# Substitutions in a minibinder against cysteine hydrolase

The target was a cysteine hydrolase.

Target sequence: MSIALILIDIQNDYFKNGKCELFQSEETAENAKKILLFFRKNNLPVIHIQHISTDKTASFFLPNTHGSEINKIVFPLDNEEIITKHTPDSFFETDLQSILEKKNITNLVICGMMSHMCIDTSVRTAKKLRYDITLISDACTTKNLSWNNIEINANTVHQVFMASLQNSFADVKNTDKFLSNYHK

Starting binder: MMDLEEFVELAVELMLTPEDALKFYLRLVKDGEVSDGDSPEEAAEFLRRYREARAARERRERR

Modelled complex:
């Protein structure tokens, strides 16, 4: 059973002093780091997804900026793939699927940002492509949303998207449960 | 606010190779997170501390 870690969009603009700071982004990245270190220690494949906006009017993840760099808390190794995407879907017009196929990966562990956008989109596409998915809930986060002048706090947004993805699309579990179960 | 020793410990924790630790340091310099750190001498000092910390961690983790 071949497994890979996919870290989605853990980039500086989502952190303190970034252009789009998310709810508890540093705590989230620390949990992602725990998963990352587990994969590195076990010589398991790691893939980093980096979002770069192609729209010059975009407010964050602009090309060649500090904001678009992968955050130091999950700093990539040279032997880990870094895949650039320009849409919420990590598979759309990227090499992700071909890389996973070449490595014979059938099981994905997914973490990153944002729960309601790139995580949601990428998990649903991965399921459609018939991958088995474990989604690490406390290694994902998002921001407040507004609809019809009603603000929805980030924690509520996050919980709704985890609930929506659970069972039908992914096995949703937190960092500690994943690490405990894998050792069994 | 992280200082140099905290960055060394992070690089060790992240299991960086010496080459990746240098890249990590250079990114910290580019980002202004290391206040003094853009000379070859300072990069060499970071790598020396990194290697020492890595060796110490490996000794603790051996049984």
């Amino acid at each position: 059973m071949s497994i890979a870690l996919i870290l989605i969009d853990i980039q500086n603009d989502y952190f303190k002093n970034g252009k789009c700071e998310l709810f508890q982004s540093e705590e989230t990245a620390e949990n992602a780091k725990k998963i990352l270190l587990f994969f590195r220690k076990n010589n398991l494949p790691v893939i980093h997804i980096q979002h770069i906006s192609t729209d010059k009017t975009a407010s964050f993840f602009l090309p060649n900026t500090h904001g678009s760099e992968i955050n130091k808390i999950v700093f990539p190794l040279d032997n880990e793939e870094i895949i650039t995407k320009h849409t919420p879907d990590s598979f759309f017009e990227t090499d992700l699927q071909s890389i996973l196929e070449k490595k014979n990966i059938t099981n994905l562990v997914i973490c990153g940002m944002m729960s309601h956008m790139c995580i949601d989109t990428s998990v649903r596409t991965a399921k459609k492509l018939r991958y088995d998915i474990t989604l690490i809930s406390d290694a994902c986060t998002t921001k407040n949303l507004s609809w019809n002048n009603i603000e929805i706090n980030a924690n509520t947004v996050h919980q709704v998207f985890m609930a929506s993805l659970q069972n039908s699309f992914a096995d949703v579990k937190n960092t500690d449960k994943f690490l405990s179960n894998y050792h069994k | 606010m992280m200082d140099l020793e905290e960055f060394v410990e992070l690089a060790v924790e992240l299991m960086l190779t010496p080459e990746d630790a240098l890249k990590f340091y250079l990114r910290l310099v580019k980002d202004g997170e290391v206040s003094d750190g853009d000379s070859p001498e300072e990069a060499a000092e970071f790598l020396r501390r990194y290697r020492e910390a890595r060796a110490a961690r490996e000794r603790r983790e051996r049984r």

All structures and binding outcomes were computational predictions, not measurements.

## Trial 1: L16Y and E33D

In the binder's loops, L16 rested on target F75, and E33 formed a salt bridge with target K72. With L16Y and E33D included, the binder was predicted to fall far short of the starting design. It could not be placed reliably on the target, so no contacts explained the loss.

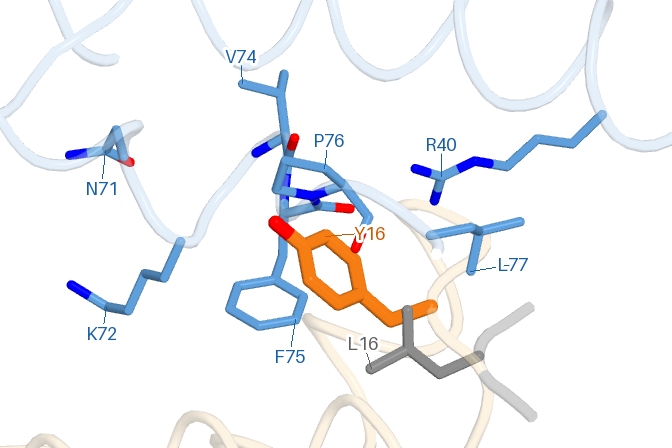
L16Y overlaid on the earlier pose, with the old side chain gray, the new one orange, and target residues including R40, F75 and L77 blue. In every panel, a dashed line is a polar contact in that particular model; only those that persist from model to model count as bonds in the text.

## Trial 2: K23R and K30R

On binder helix 2, K23 and K30 formed salt bridges with target D78 and E69, respectively. Arginine at both positions gave a tighter predicted binder than the starting design, and both substitutions were kept. R30 still paired with E69, whereas R23 left D78 to lie against target F75 and hydrogen-bond to the P76 backbone. Arginine's flat guanidinium group may suit this dual role, although neither substitution was tested alone.

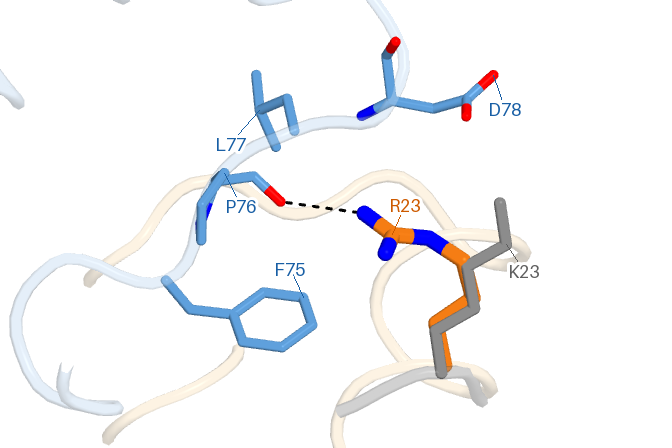
K23R beside target F75, P76 and D78.

## Trial 3: E13Y and R27W

E13, on binder helix 1, paired with target K33, while R27, on helix 2, touched target F75 and hydrogen-bonded to the I70 backbone. The aromatic replacements likely made the binder much looser than the best design so far. No dependable pose emerged, though neither ring could be expected to reproduce the original polar chemistry.

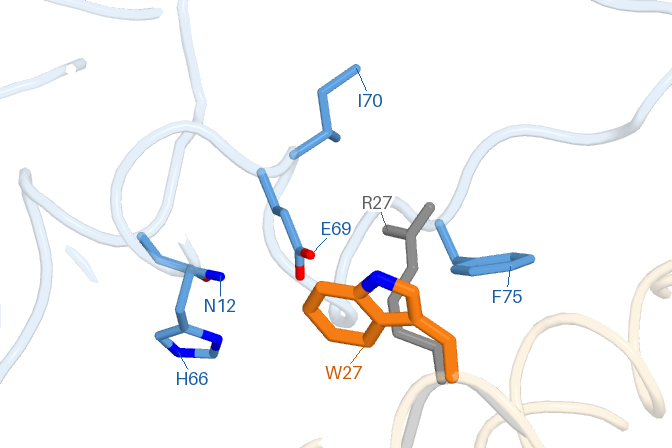
R27W overlaid on the earlier pose near target E69, I70 and F75.

## Trial 4: F7L, S35E, Y50F and A56E

F7, on binder helix 1, touched target K72; loop residue S35 and helix 3 residues Y50 and A56 had no stable target contacts. Together, the substitutions strengthened the predicted interaction and were carried forward. None of the new residues engaged the target steadily, but binder M2 and L28 now reached K72, suggesting indirect repacking.

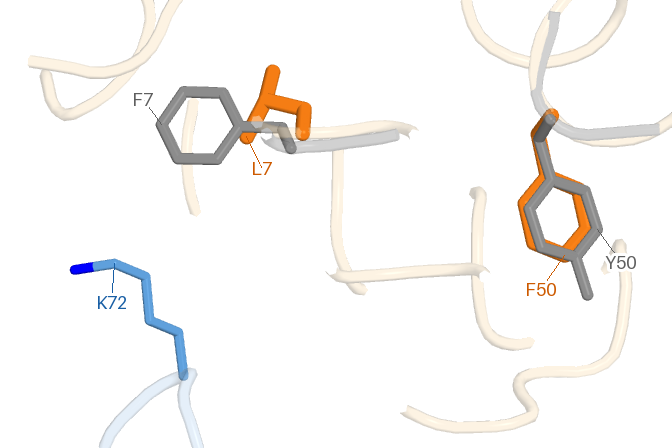
F7L and Y50F, shown with target K72.

## Trial 5: D20Q and E33Y

D20, on binder helix 2, touched target L77 and hydrogen-bonded to the D78 backbone, while E33 touched target H66 and paired with K72. For this variant, binding probably deteriorated sharply. Q20 and Y33 still lay against those residues, but the hydrogen bond and salt bridge were gone. A new salt bridge from binder R23 to target D78 apparently could not compensate.

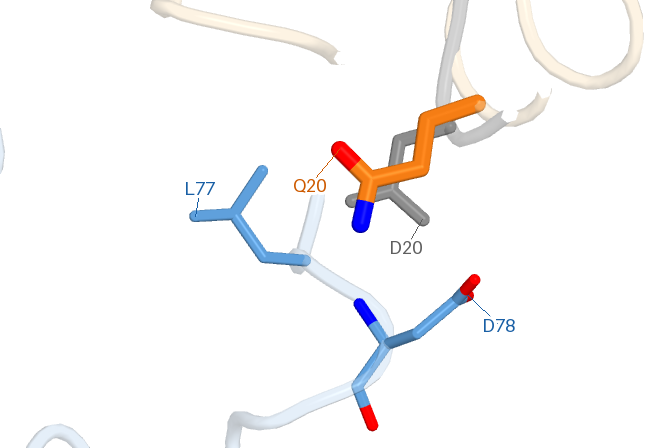
D20Q beside target L77 and D78.

## Trial 6: V29A and V34A

Neither V29, on binder helix 2, nor V34, in the following loop, contacted the target consistently. The model suggested that alanine at both positions raised affinity, and this became the best design so far. The alanines made no steady target contacts either, leaving the gain unexplained.

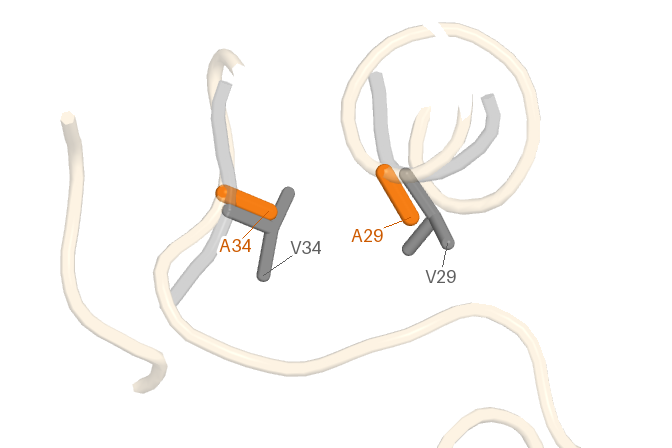
V29A and V34A, with no target residue close enough to draw.

## Trial 7: R23A and E33D

Binder R23 engaged target F75 and the P76 backbone, and E33 engaged target H66 and K72. With both shortened, the binder was expected to underperform the best design so far. A23 only grazed F75 and D33 only grazed H66, suggesting that they lacked the reach for the original contacts.

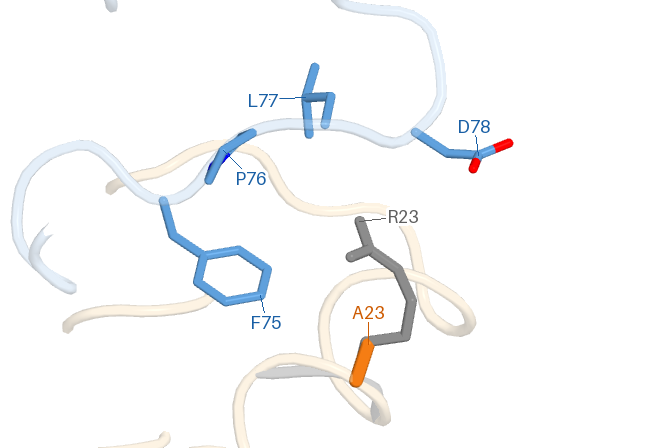
R23A beside target F75 and P76.

## Trial 8: L14A and R27K

L14, on binder helix 1, lay against target K33, and its backbone hydrogen-bonded to target R40. Binder R27 contacted target E69, I70 and F75. Substituting both produced a far looser predicted binder. A14 kept the backbone bond but lost K33, and K27 kept a salt bridge to E69 but lost I70 and F75. The surviving polar bonds were apparently insufficient.

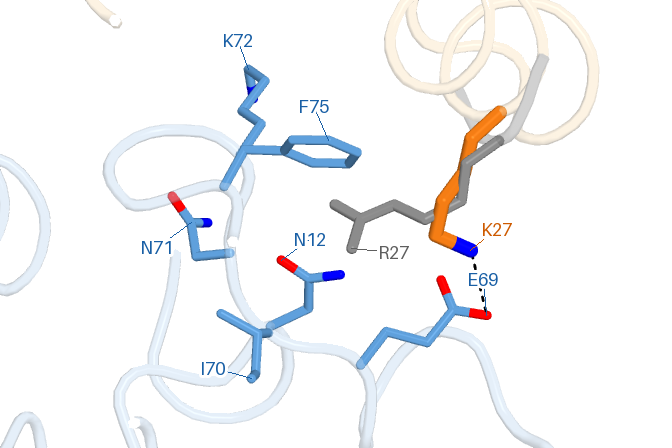
R27K near target E69, I70 and F75.

## Trial 9: L10I, L16F, F24Y and E33Y

Binder L10, on helix 1, and E33 both contacted target K72, while L16 and the helix 2 residue F24 touched target F75. The four substitutions likely loosened binding greatly. F16 and Y24 retained F75, and F16 added target L77, but I10 and Y33 both lost K72. That loss, along with binder R27's broken hydrogen bond to target I70, may have outweighed Y33's new one to target H66.

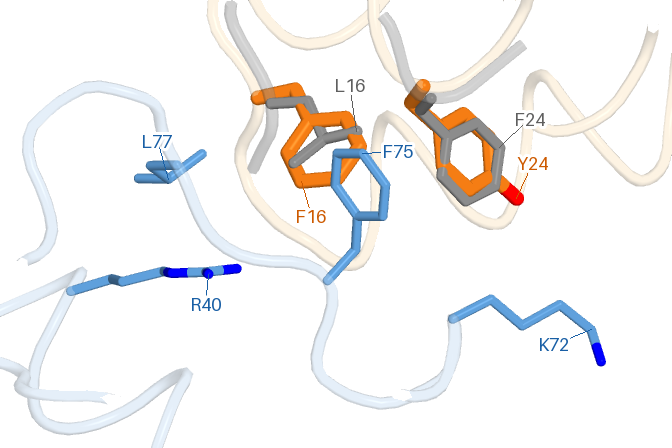
L16F and F24Y near target F75 and L77.

## Trial 10: L16V and F24Y

Binder L16 and F24 both rested against target F75. The net effect of substituting them was a weaker modelled interaction. Y24 stayed on F75, but V16 left it and merely brushed target L77, and binder D31 lost its hydrogen bond to target H66. Valine may be too short here, though the tyrosine's contribution was not isolated.

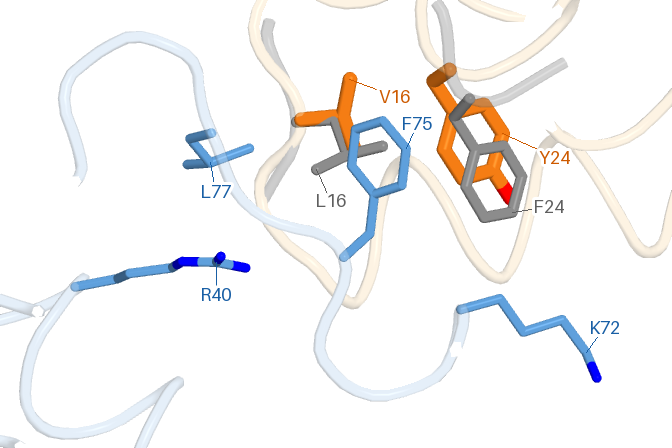
F24Y and L16V near target F75 and L77.

## Trial 11: L16K and R23M

Binder L16 and R23 both touched target F75, with R23 also bonding to the P76 backbone. For this variant, binding probably worsened severely. No reliable complex was obtained. Plausibly, lysine brought charge into a hydrophobic contact, while methionine could not supply arginine's hydrogen bond.

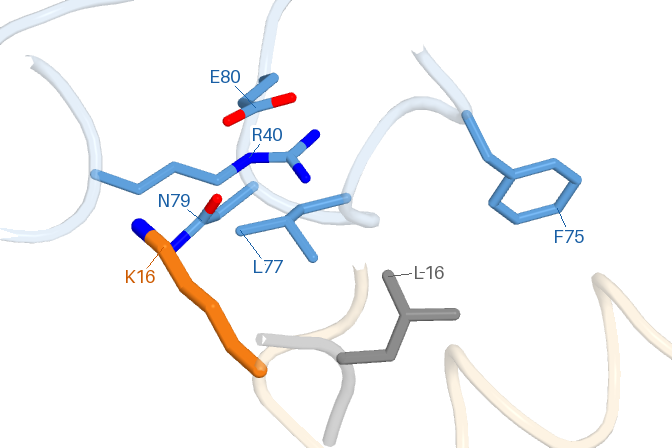
L16K overlaid on the earlier pose near target R40, F75 and L77.

## Trial 12: R27K and E33D

Binder R27 and E33 formed salt bridges with target E69 and K72, respectively, and both substitutions preserved charge. The model suggested lower affinity than for the best design so far. K27 kept E69 but lost target I70 and F75, and D33 lost K72. Length and shape therefore seemed to matter beyond charge.

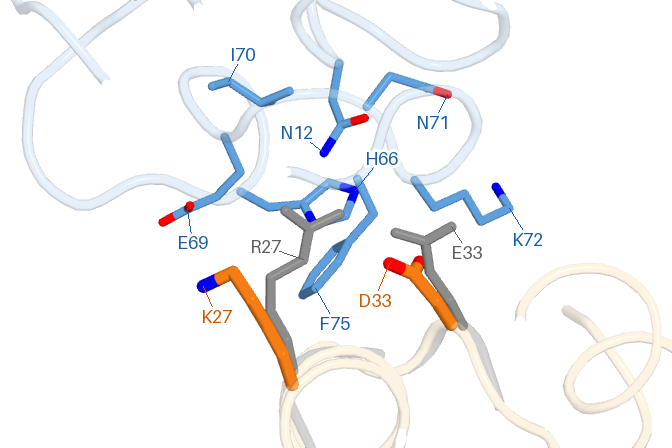
R27K and E33D near target H66, E69, K72 and F75.

## Trial 13: M15A, D20Q, L28M and E33D

Binder loop residue M15 lay across target L37, R40 and K41. D20 bonded to the target's D78 backbone, and L28, on helix 2, joined E33 at target K72. Carrying all four substitutions, the binder was predicted to trail the best design so far by a wide margin. A15 lost its hold on the target, Q20 its hydrogen bond and D33 its salt bridge. M28 gained target F75, but binder L16 and R23 left it. Any of these losses could have contributed.

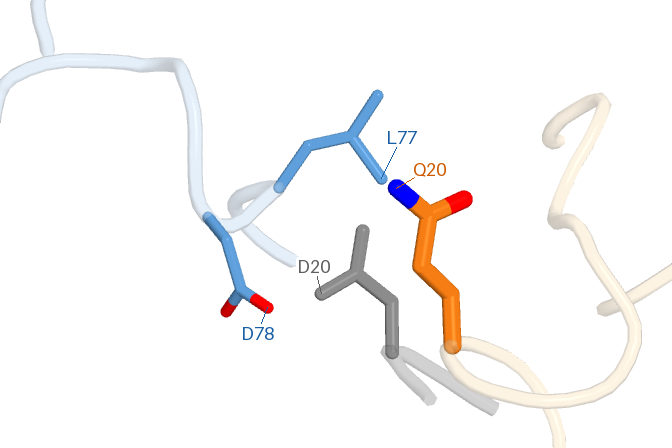
D20Q with target L77 and D78.

## Trial 14: R27L and E33K

Binder R27 and E33 complemented the charges of target E69 and K72. Neutralizing one and reversing the other gave a much looser binder in the model. L27 retained only packing against E69, and K33 made no lasting target contact, possibly because K72 repelled it.

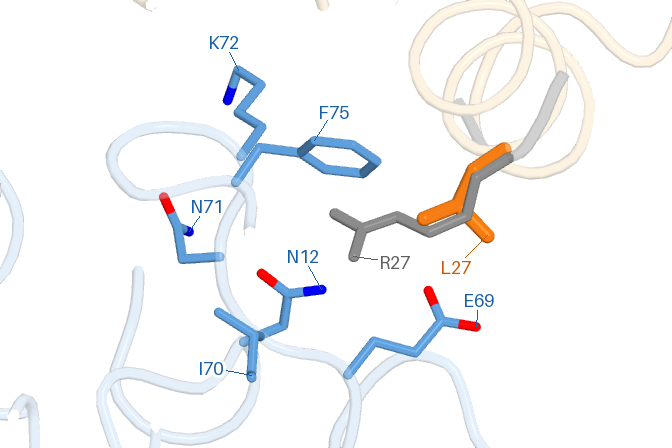
R27L near target E69, I70 and F75.

## Trial 15: M2W and L14Q

M2, near the binder's N-terminus, touched target K72, and L14 touched target K33. The pair of substitutions likely made binding far looser. W2 stayed on K72, while Q14 gained hydrogen bonds to the target backbone at K72 and F75 but lost K33. Those bonds may not have repaid the cost of burying a polar amide.

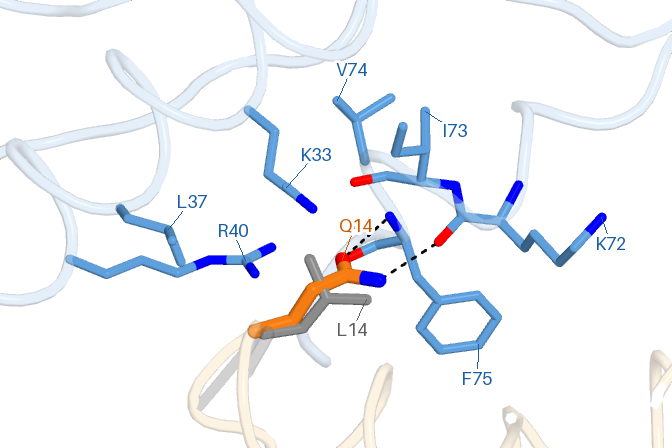
L14Q among target K33, R40, K72 and F75.

## Trial 16: L14F, L16E, A29V and F50W

Binder L14 and L16 touched target K33 and F75, respectively, whereas A29 and F50 had no stable target contacts. Collectively, the substitutions greatly weakened the predicted interaction. The pose was too uncertain to assign contacts, although crowding at position 14 and charge at position 16 were possible causes.

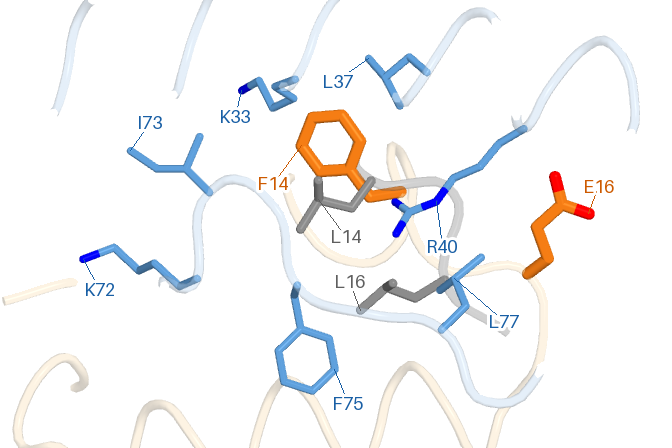
L14F and L16E overlaid on the earlier pose near target K33, R40 and F75.

## Trial 17: M2D and E13D

Binder M2 touched target K72, and E13 both lay against and paired with target K33. For the double aspartate variant, binding probably declined. D2 and D13 formed salt bridges with those lysines but no longer packed against them, suggesting that contact along the lysine side chains also mattered.

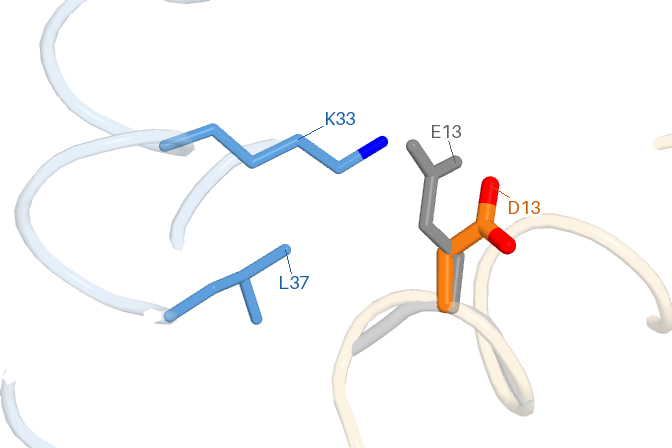
E13D beside target K33 and L37.

## Final design

The best design came from trial 6 and carried F7L, K23R, V29A, K30R, V34A, S35E, Y50F and A56E. It was predicted to bind far better than the starting design, with a confidently modelled interface.

Final binder: MMDLEELVELAVELMLTPEDALRFYLRLARDGEAEDGDSPEEAAEFLRRFREARAERERRERR

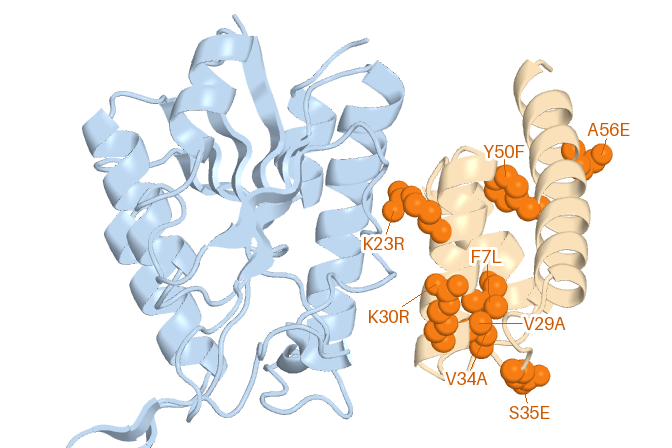
The final complex, with the target pale blue, the binder pale orange and the substituted side chains as orange spheres.

## What the target wants from a binder

The predictions favored surrounding target F75 with hydrophobic binder residues L16 and F24 and with arginines at 23 and 27, which also hydrogen-bonded to the target backbone, as did D20. They favored glutamates at binder positions 13 and 33 to pair with target K33 and K72, supported by nonpolar packing from binder M2, L10, L14 and L28. Binder M15 covered target L37, R40 and K41.

Variants fared worse when they shortened these charged side chains, replaced them with aromatics, or put polar residues at binder positions 14 or 16, although substitutions were always tested in combination. Overall, the predictions favored side chains that combined packing with polar bonds, and charge matching alone was not enough.